Researcher: What surface does this 67-residue minibinder cover on its target, a NifU family protein from Actinomycetota?

Target sequence: MSGRRQPDIESVVSALHPFSSGLEADGYTLQVGLADGEGLCVEIVAGPEACEDCLIPKEMFTQMIVSTLDSKGLAFERVTLVYPNDRN

Starting binder: PSRELIEEIFEFINREEFNPNDSSLEILADFLADHVSYEDFRELYNEVRHKSSAFFFLLFREFEERQ

In silico complex, binder last:
């Protein structure tokens, strides 16, 4: 059933746990979702008491995420990071 | 991870107007310790020779704890 060699969401969540754990201390939740075409979407959701100045710069954090997934054999063709302020 | 990313992380950490809290520092230190060997980190640290020792003290401790 799951013998295909495609990264699943649970493996990605486990690989990114050090990031999600630290973000939760700052009031942010890290959510992952699979996108079309073997893409990964990582969304950072701000809670009611999220620390506005606590986030690592988006491009830097994107590269950190990509590097971490690559090191664990979970590479994606595309990784998109969405920050809470991207709407405007 | 590329050398350029590692250098960018060091620049970010050393900026006074960006004061990452303890959580962000822990994320960055954990990432560096997982992806950069102690030898490569020591070489990069020697190249930058920054005035702030507090963060680098914590980062060196992360490397030692992983031994």
């Amino acid at each position: 059933m799951s013998g295909r060699r495609q990264p699943d969401i649970e493996s990605v969540v486990s690989a990114l746990h050090p990031f999600s754990s630290g973000l939760e201390a700052d009031g942010y939740t890290l959510q992952v979702g699979l996108a079309d075409g073997e893409g990964l979407c990582v969304e950072i959701v701000a809670g009611p008491e999220a620390c506005e100045d606590c986030l690592i710069p988006k491009e830097m954090f994107t590269q950190m995420i990509v590097s971490t997934l690559d090191s664990k054999g979970l590479a994606f063709e595309r990784v998109t990071l969405v920050y809470p302020n991207d709407r405007n | 991870p590329s050398r350029e990313l590692i250098e960018e992380i060091f620049e970010f950490i050393n900026r006074e107007e960006f004061n990452p809290n303890d959580s962000s520092l822990e994320i960055l230190a954990d990432f560096l310790a997982d992806h950069v060997s102690y030898e490569d980190f020591r070489e990069l640290y020697n190249e930058v020779r920054h005035k702030s020792s507090a963060f680098f003290f914590l980062l060196f401790r992360e490397f030692e704890e992983r031994q």

Modeller: A largely hydrophobic patch formed by the target's helical F19, M60 and M64 and loop residues I56 and P57, with acidic D26 and D53 at its edge. All structures and binding effects here are computed estimates, untested by experiment.

Researcher: The first candidate pairs F12W with I13V in helix 1. F12 rests on target P57 and M60; I13 has no steady contact. Help, hindrance or neither?

Modeller: A predicted help, and both substitutions enter the running best. W12 keeps those partners and adds target I56. Its larger ring plausibly covers more hydrophobic surface, though the two effects cannot be separated.

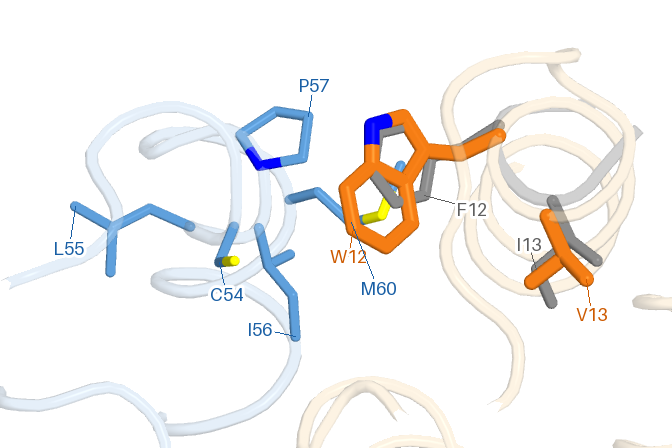
F12W and I13V near target I56, P57 and M60, with old side chains gray, new ones orange and target residues blue. The close-ups each come from a single predicted structure, whose polar contacts are dashed; the text follows the consensus of the predictions, so the two can differ.

Researcher: In helix 2, S23 touches target G22 and hydrogen-bonds to D26. Imagine S23A: how would affinity compare?

Modeller: Predicted affinity is comparable, so serine stays. Alanine lies against both target residues without the bond, suggesting the hydroxyl adds little.

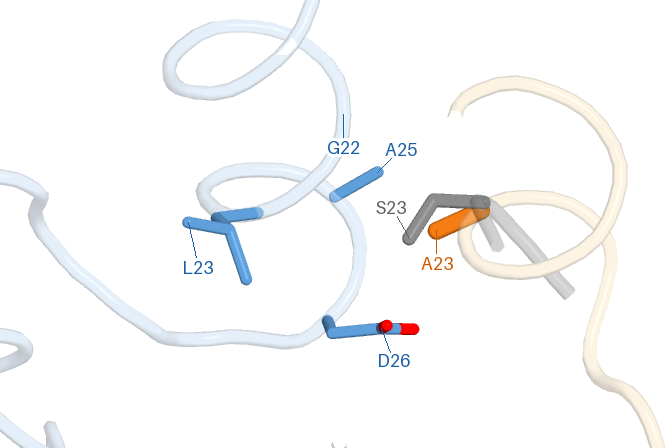
S23A beside target G22 and D26.

Researcher: F31, also in helix 2, sits against target F19, M64 and S67. Does F31L make the binder less sticky?

Modeller: Yes, far less in the prediction, so it is dropped. No reliable placement emerges. Leucine probably cannot fill the space the flat ring occupies.

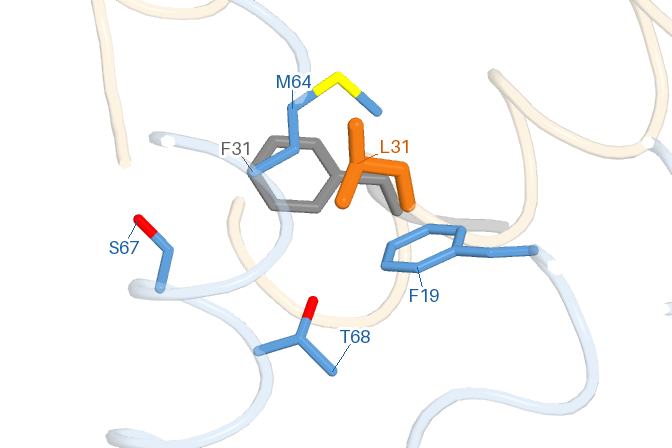
F31L laid onto the earlier pose, near target F19, M64 and S67.

Researcher: D34 in helix 2 has no lasting target contact. Is D34A worse at binding than the running best?

Modeller: No, they are predicted to be comparable, and D34 stays. Alanine finds no partner either, which may explain the indifference.

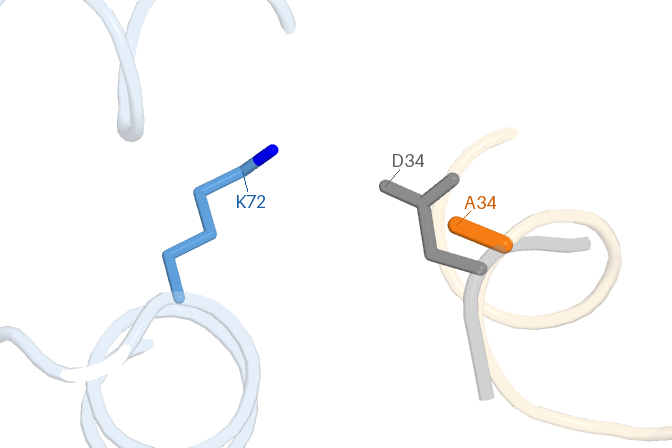
D34A near target K72.

Researcher: Binder loop residue E16 also lacks a steady partner. Sort E16K: stronger, weaker or no change?

Modeller: Stronger, as modelled, and carried forward. K16 hydrogen-bonds to the backbone of target D53. Binder S23 gains a bond from its backbone to target D26, while binder S24 loses its bond to the backbone of target C54. Replacing negative charge with positive likely suits this acidic edge.

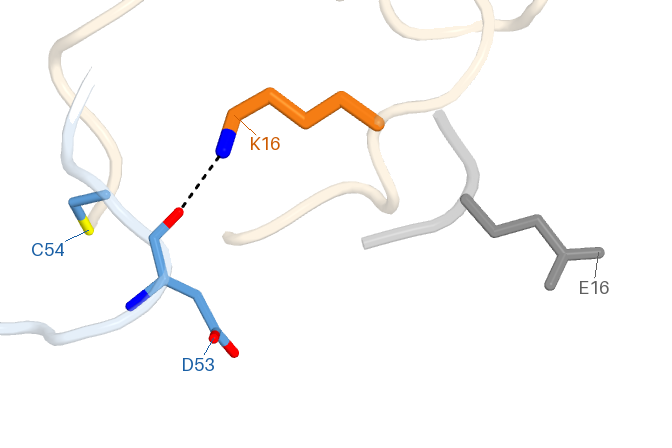
E16K near target D53 and C54, with the old binder laid onto the new pose.

Researcher: Binder F56, in helix 4, makes no regular target contact. Your verdict on F56L?

Modeller: A computed help, so it joins the running best. Leucine makes no steady contact either, and binder I9 loses touch with target M64. The contacts don't explain this gain.

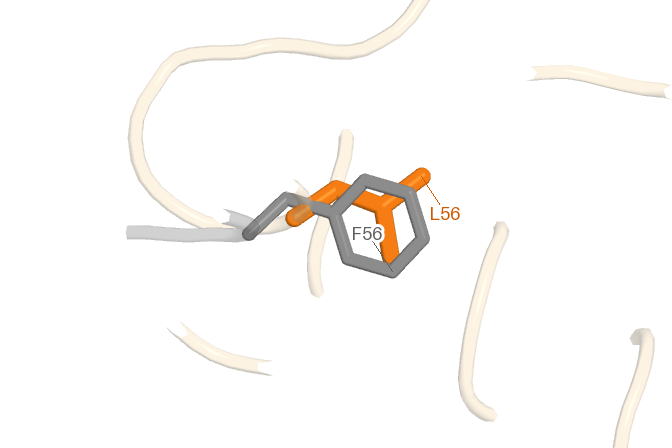
F56L, with no target residue close enough to draw.

Researcher: In helix 2, I27 lies against target F19, G22 and I56, while binder D34 has no partner. How would I27M with D34E compare?

Modeller: Expected affinity is roughly unchanged, and neither is kept. M27 trades target I56 for F61, and E34 forms a salt bridge with target K72. The effects may be small or may cancel.

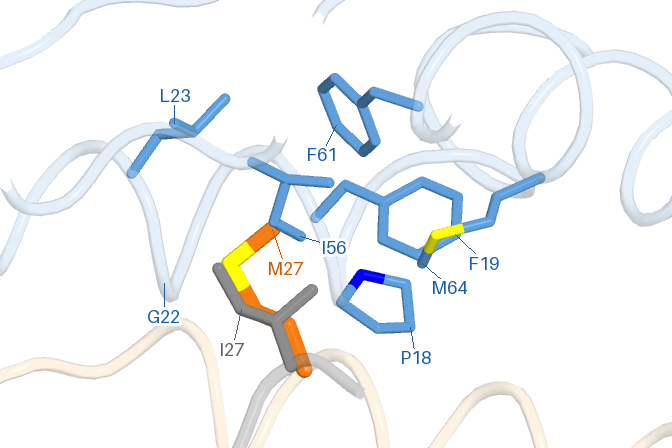
I27M among target F19, G22, I56 and F61.

Researcher: E11 in helix 1 has no consistent target contact. Is the E11D candidate less sticky?

Modeller: No, about equally sticky by prediction, so E11 remains. The shorter acid keeps the charge and still lacks a partner, so presumably little changes.

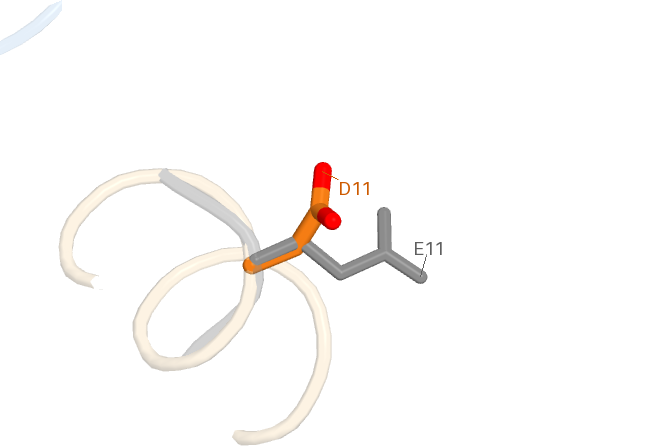
E11D, with no target residue within drawing range.

Researcher: Binder loop residue D22 touches target C54 and sits near the like-charged target D26. Does D22G bind worse?

Modeller: No, modelled binding is similar, and D22 stays. Glycine only grazes those two, while binder N19 gains packing against target D53. Relief from repulsion may offset lost contact and added flexibility.

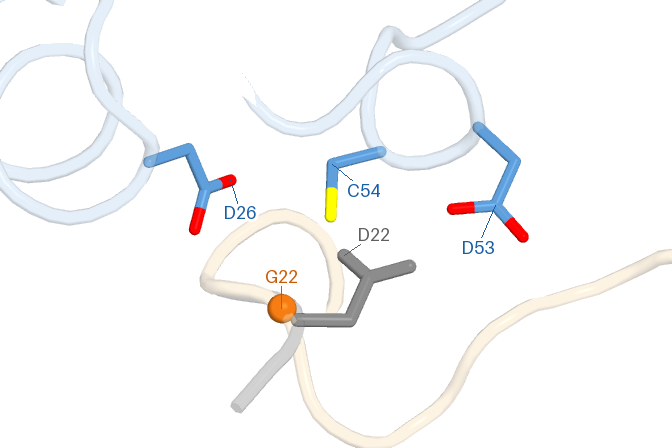
D22G near target D26, D53 and C54.

Researcher: In the same loop, N19 hydrogen-bonds to target D53. Which bin for N19T: stronger, weaker or unchanged?

Modeller: Predicted weaker, so it is set aside. Threonine loses that bond, and nearby contacts shift: binder N21 and S24 bond to target D26 and C54 respectively, while binder D22's contacts and S23's backbone bond disappear. Asparagine's amide may help position this loop.

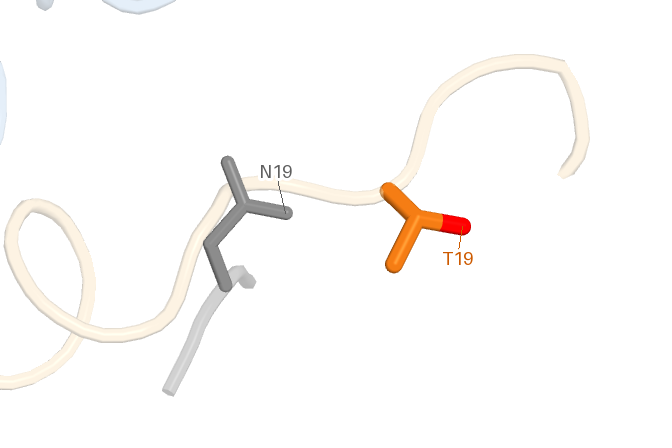
N19T, with the old binder laid onto the new pose and no target residue close enough to draw.

Researcher: E8 in helix 1 now just brushes target M60 and Q63. Does E8A help, hinder or neither?

Modeller: It hinders predicted binding, so E8 stays. The binder sits differently, with A8 against target P18 and F19. Perhaps the charged glutamate discourages that alternative placement.

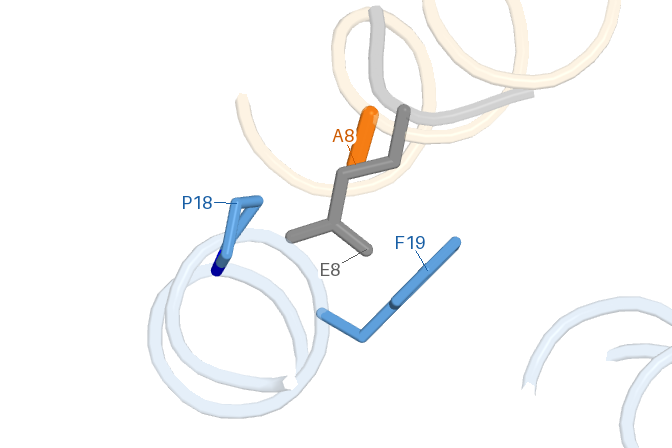
E8A near target P18 and F19, with the old binder laid onto the new pose.

Researcher: Suppose E8A comes with I27M, replacing the isoleucine that meets target F19, G22 and I56. How does affinity compare with the running best?

Modeller: Lower, as computed; neither is kept. The pose again differs, with A8 on target P18 and F19, and M27 on target P57, E59 and M60. E8A alone also moves the binder, making it the likelier cause.

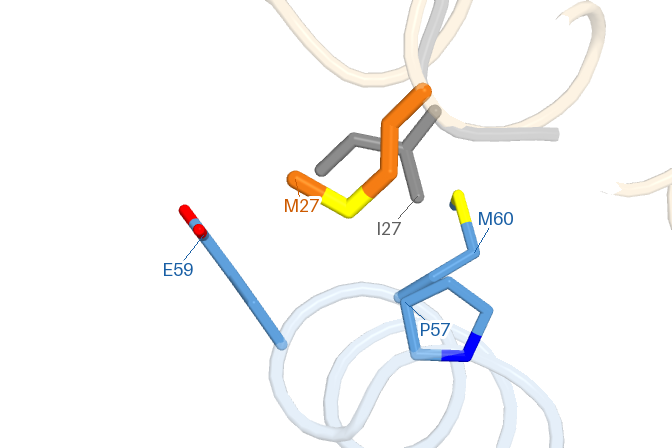
I27M near target P57, E59 and M60, with the old binder laid onto the new pose.

Researcher: F31A removes the ring that meets target F19, M64 and S67. Is the binder less sticky?

Modeller: Yes, predicted to be far less sticky, so F31 stays. There is no trustworthy pose to inspect, but a methyl group would likely leave a large hydrophobic gap.

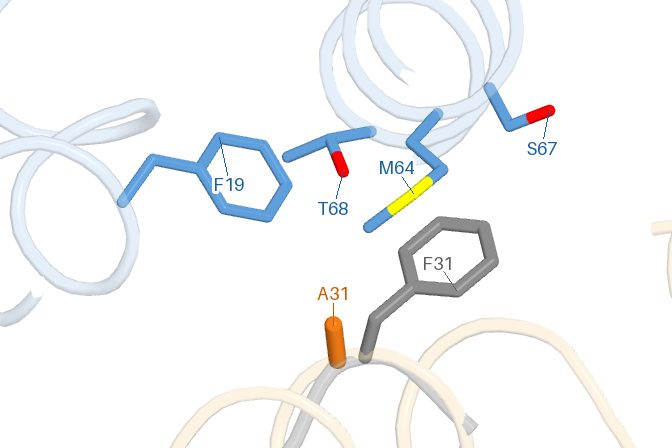
F31A laid onto the earlier pose, near target F19, M64 and S67.

Researcher: L28 in helix 2 touches target I56 and M64. Is L28I worse?

Modeller: Yes, modelled binding is worse, and leucine stays. Isoleucine keeps target I56 but loses M64, although binder P1 and I9 pick up target S67 and M64 respectively. Branching nearer the backbone probably fits less well here.

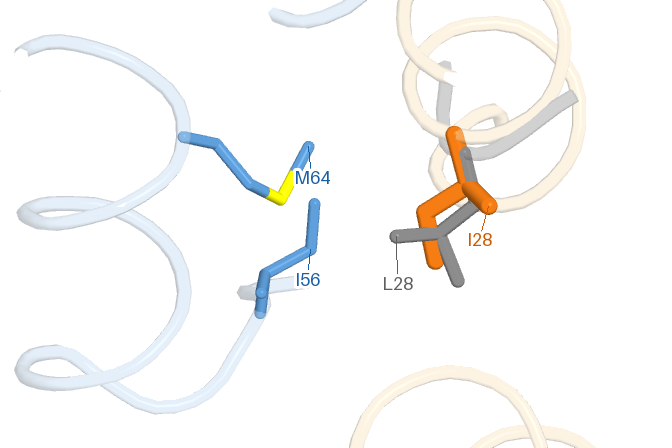
L28I beside target I56 and M64.

Researcher: P1, at the binder's tip, grazes target S67, and W12 covers target I56, P57 and M60. Is P1T with W12V stronger, weaker or unchanged?

Modeller: Weaker in the prediction, and not kept. T1 has no steady contact and V12 misses target I56. Binder F18 reaches target I56 and P57, and binder E8 bonds to target Q63, but binder D22 and S23 lose contacts. Losing the large ring is a plausible cause, though P1T may contribute.

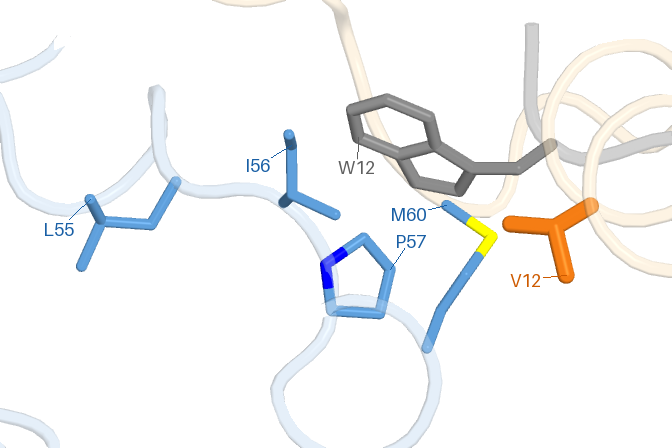
W12V beside target I56, P57 and M60.

Researcher: Binder I27 meets target F19, G22 and I56; binder F31 meets target F19, M64 and S67. What is your verdict on I27Y with F31N?

Modeller: A large predicted hindrance, so both are dropped. No dependable pose emerges. Given the other F31 substitutions, a small polar asparagine could suffice to explain it; tyrosine's share is unknown.

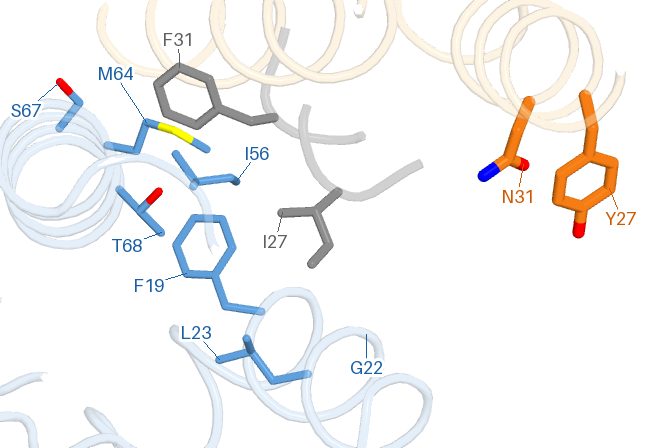
I27Y and F31N laid onto the earlier pose, near target F19, G22, I56 and M64.

Researcher: I9 in helix 1 rests on target M60. Picture only I9M changing: what happens to affinity?

Modeller: It is expected to stay about level, so I9 remains. Methionine reaches target M64 as well as M60, but ordering its flexible chain may cost what that contact earns.

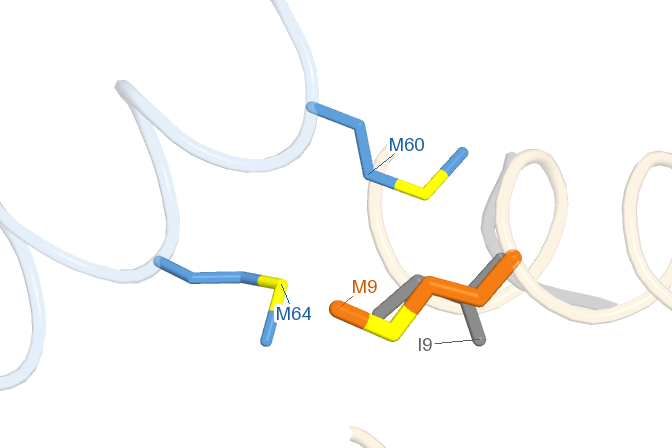
I9M beside target M60 and M64.

Researcher: F31H changes the ring facing target F19, M64 and S67. Does the binder lose stickiness?

Modeller: Yes, a great deal by prediction, so it is rejected. Histidine retains only target M64. Aromaticity alone seems insufficient when the ring is smaller and more polar.

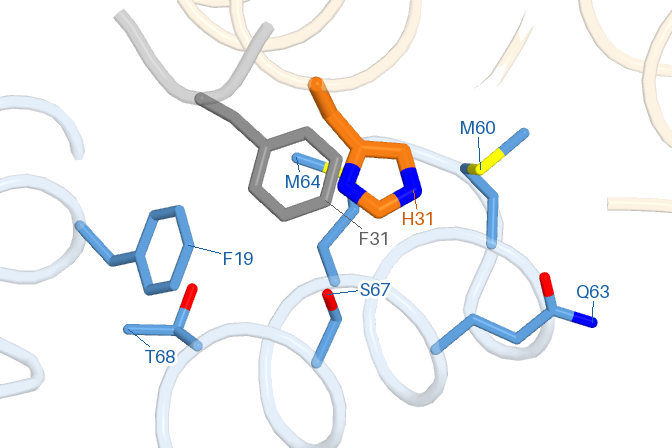
F31H near target F19, M64 and S67.

Researcher: Which design comes out best overall?

Modeller: The one carrying F12W, I13V, E16K and F56L. It has a confidently modelled interface and is predicted to bind far better than the start.

Final binder: PSRELIEEIFEWVNRKEFNPNDSSLEILADFLADHVSYEDFRELYNEVRHKSSAFLFLLFREFEERQ

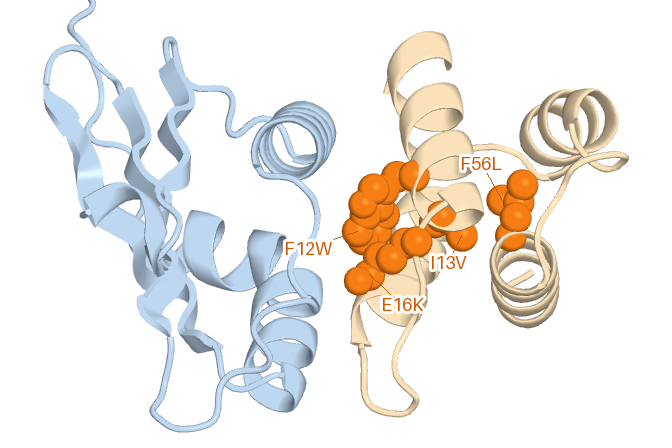
The whole final complex, with the target pale blue, the binder pale orange and side chains that differ from the start as orange spheres.

Researcher: So what does this target want from a binder?

Modeller: The predictions favor well-fitted hydrophobic side chains at the centre. Foremost is phenylalanine at binder position 31, against target F19 and M64, where leucine, alanine and histidine all fall far short. They also favor leucine at 28, spanning target I56 and M64, and probably tryptophan at 12, though that position never changes alone. Binder L5, I9, I27 and H35 extend the packing.

At the acidic edge, they favor lysine at binder position 16 and asparagine at 19, both donating hydrogen bonds to target D53. Leucine at binder position 56 is preferred for reasons the contacts don't reveal. They argue against shrinking binder F31 or making it polar, and against isoleucine at 28, threonine at 19 and alanine at 8, where even a lightly touching glutamate appears to help set the pose.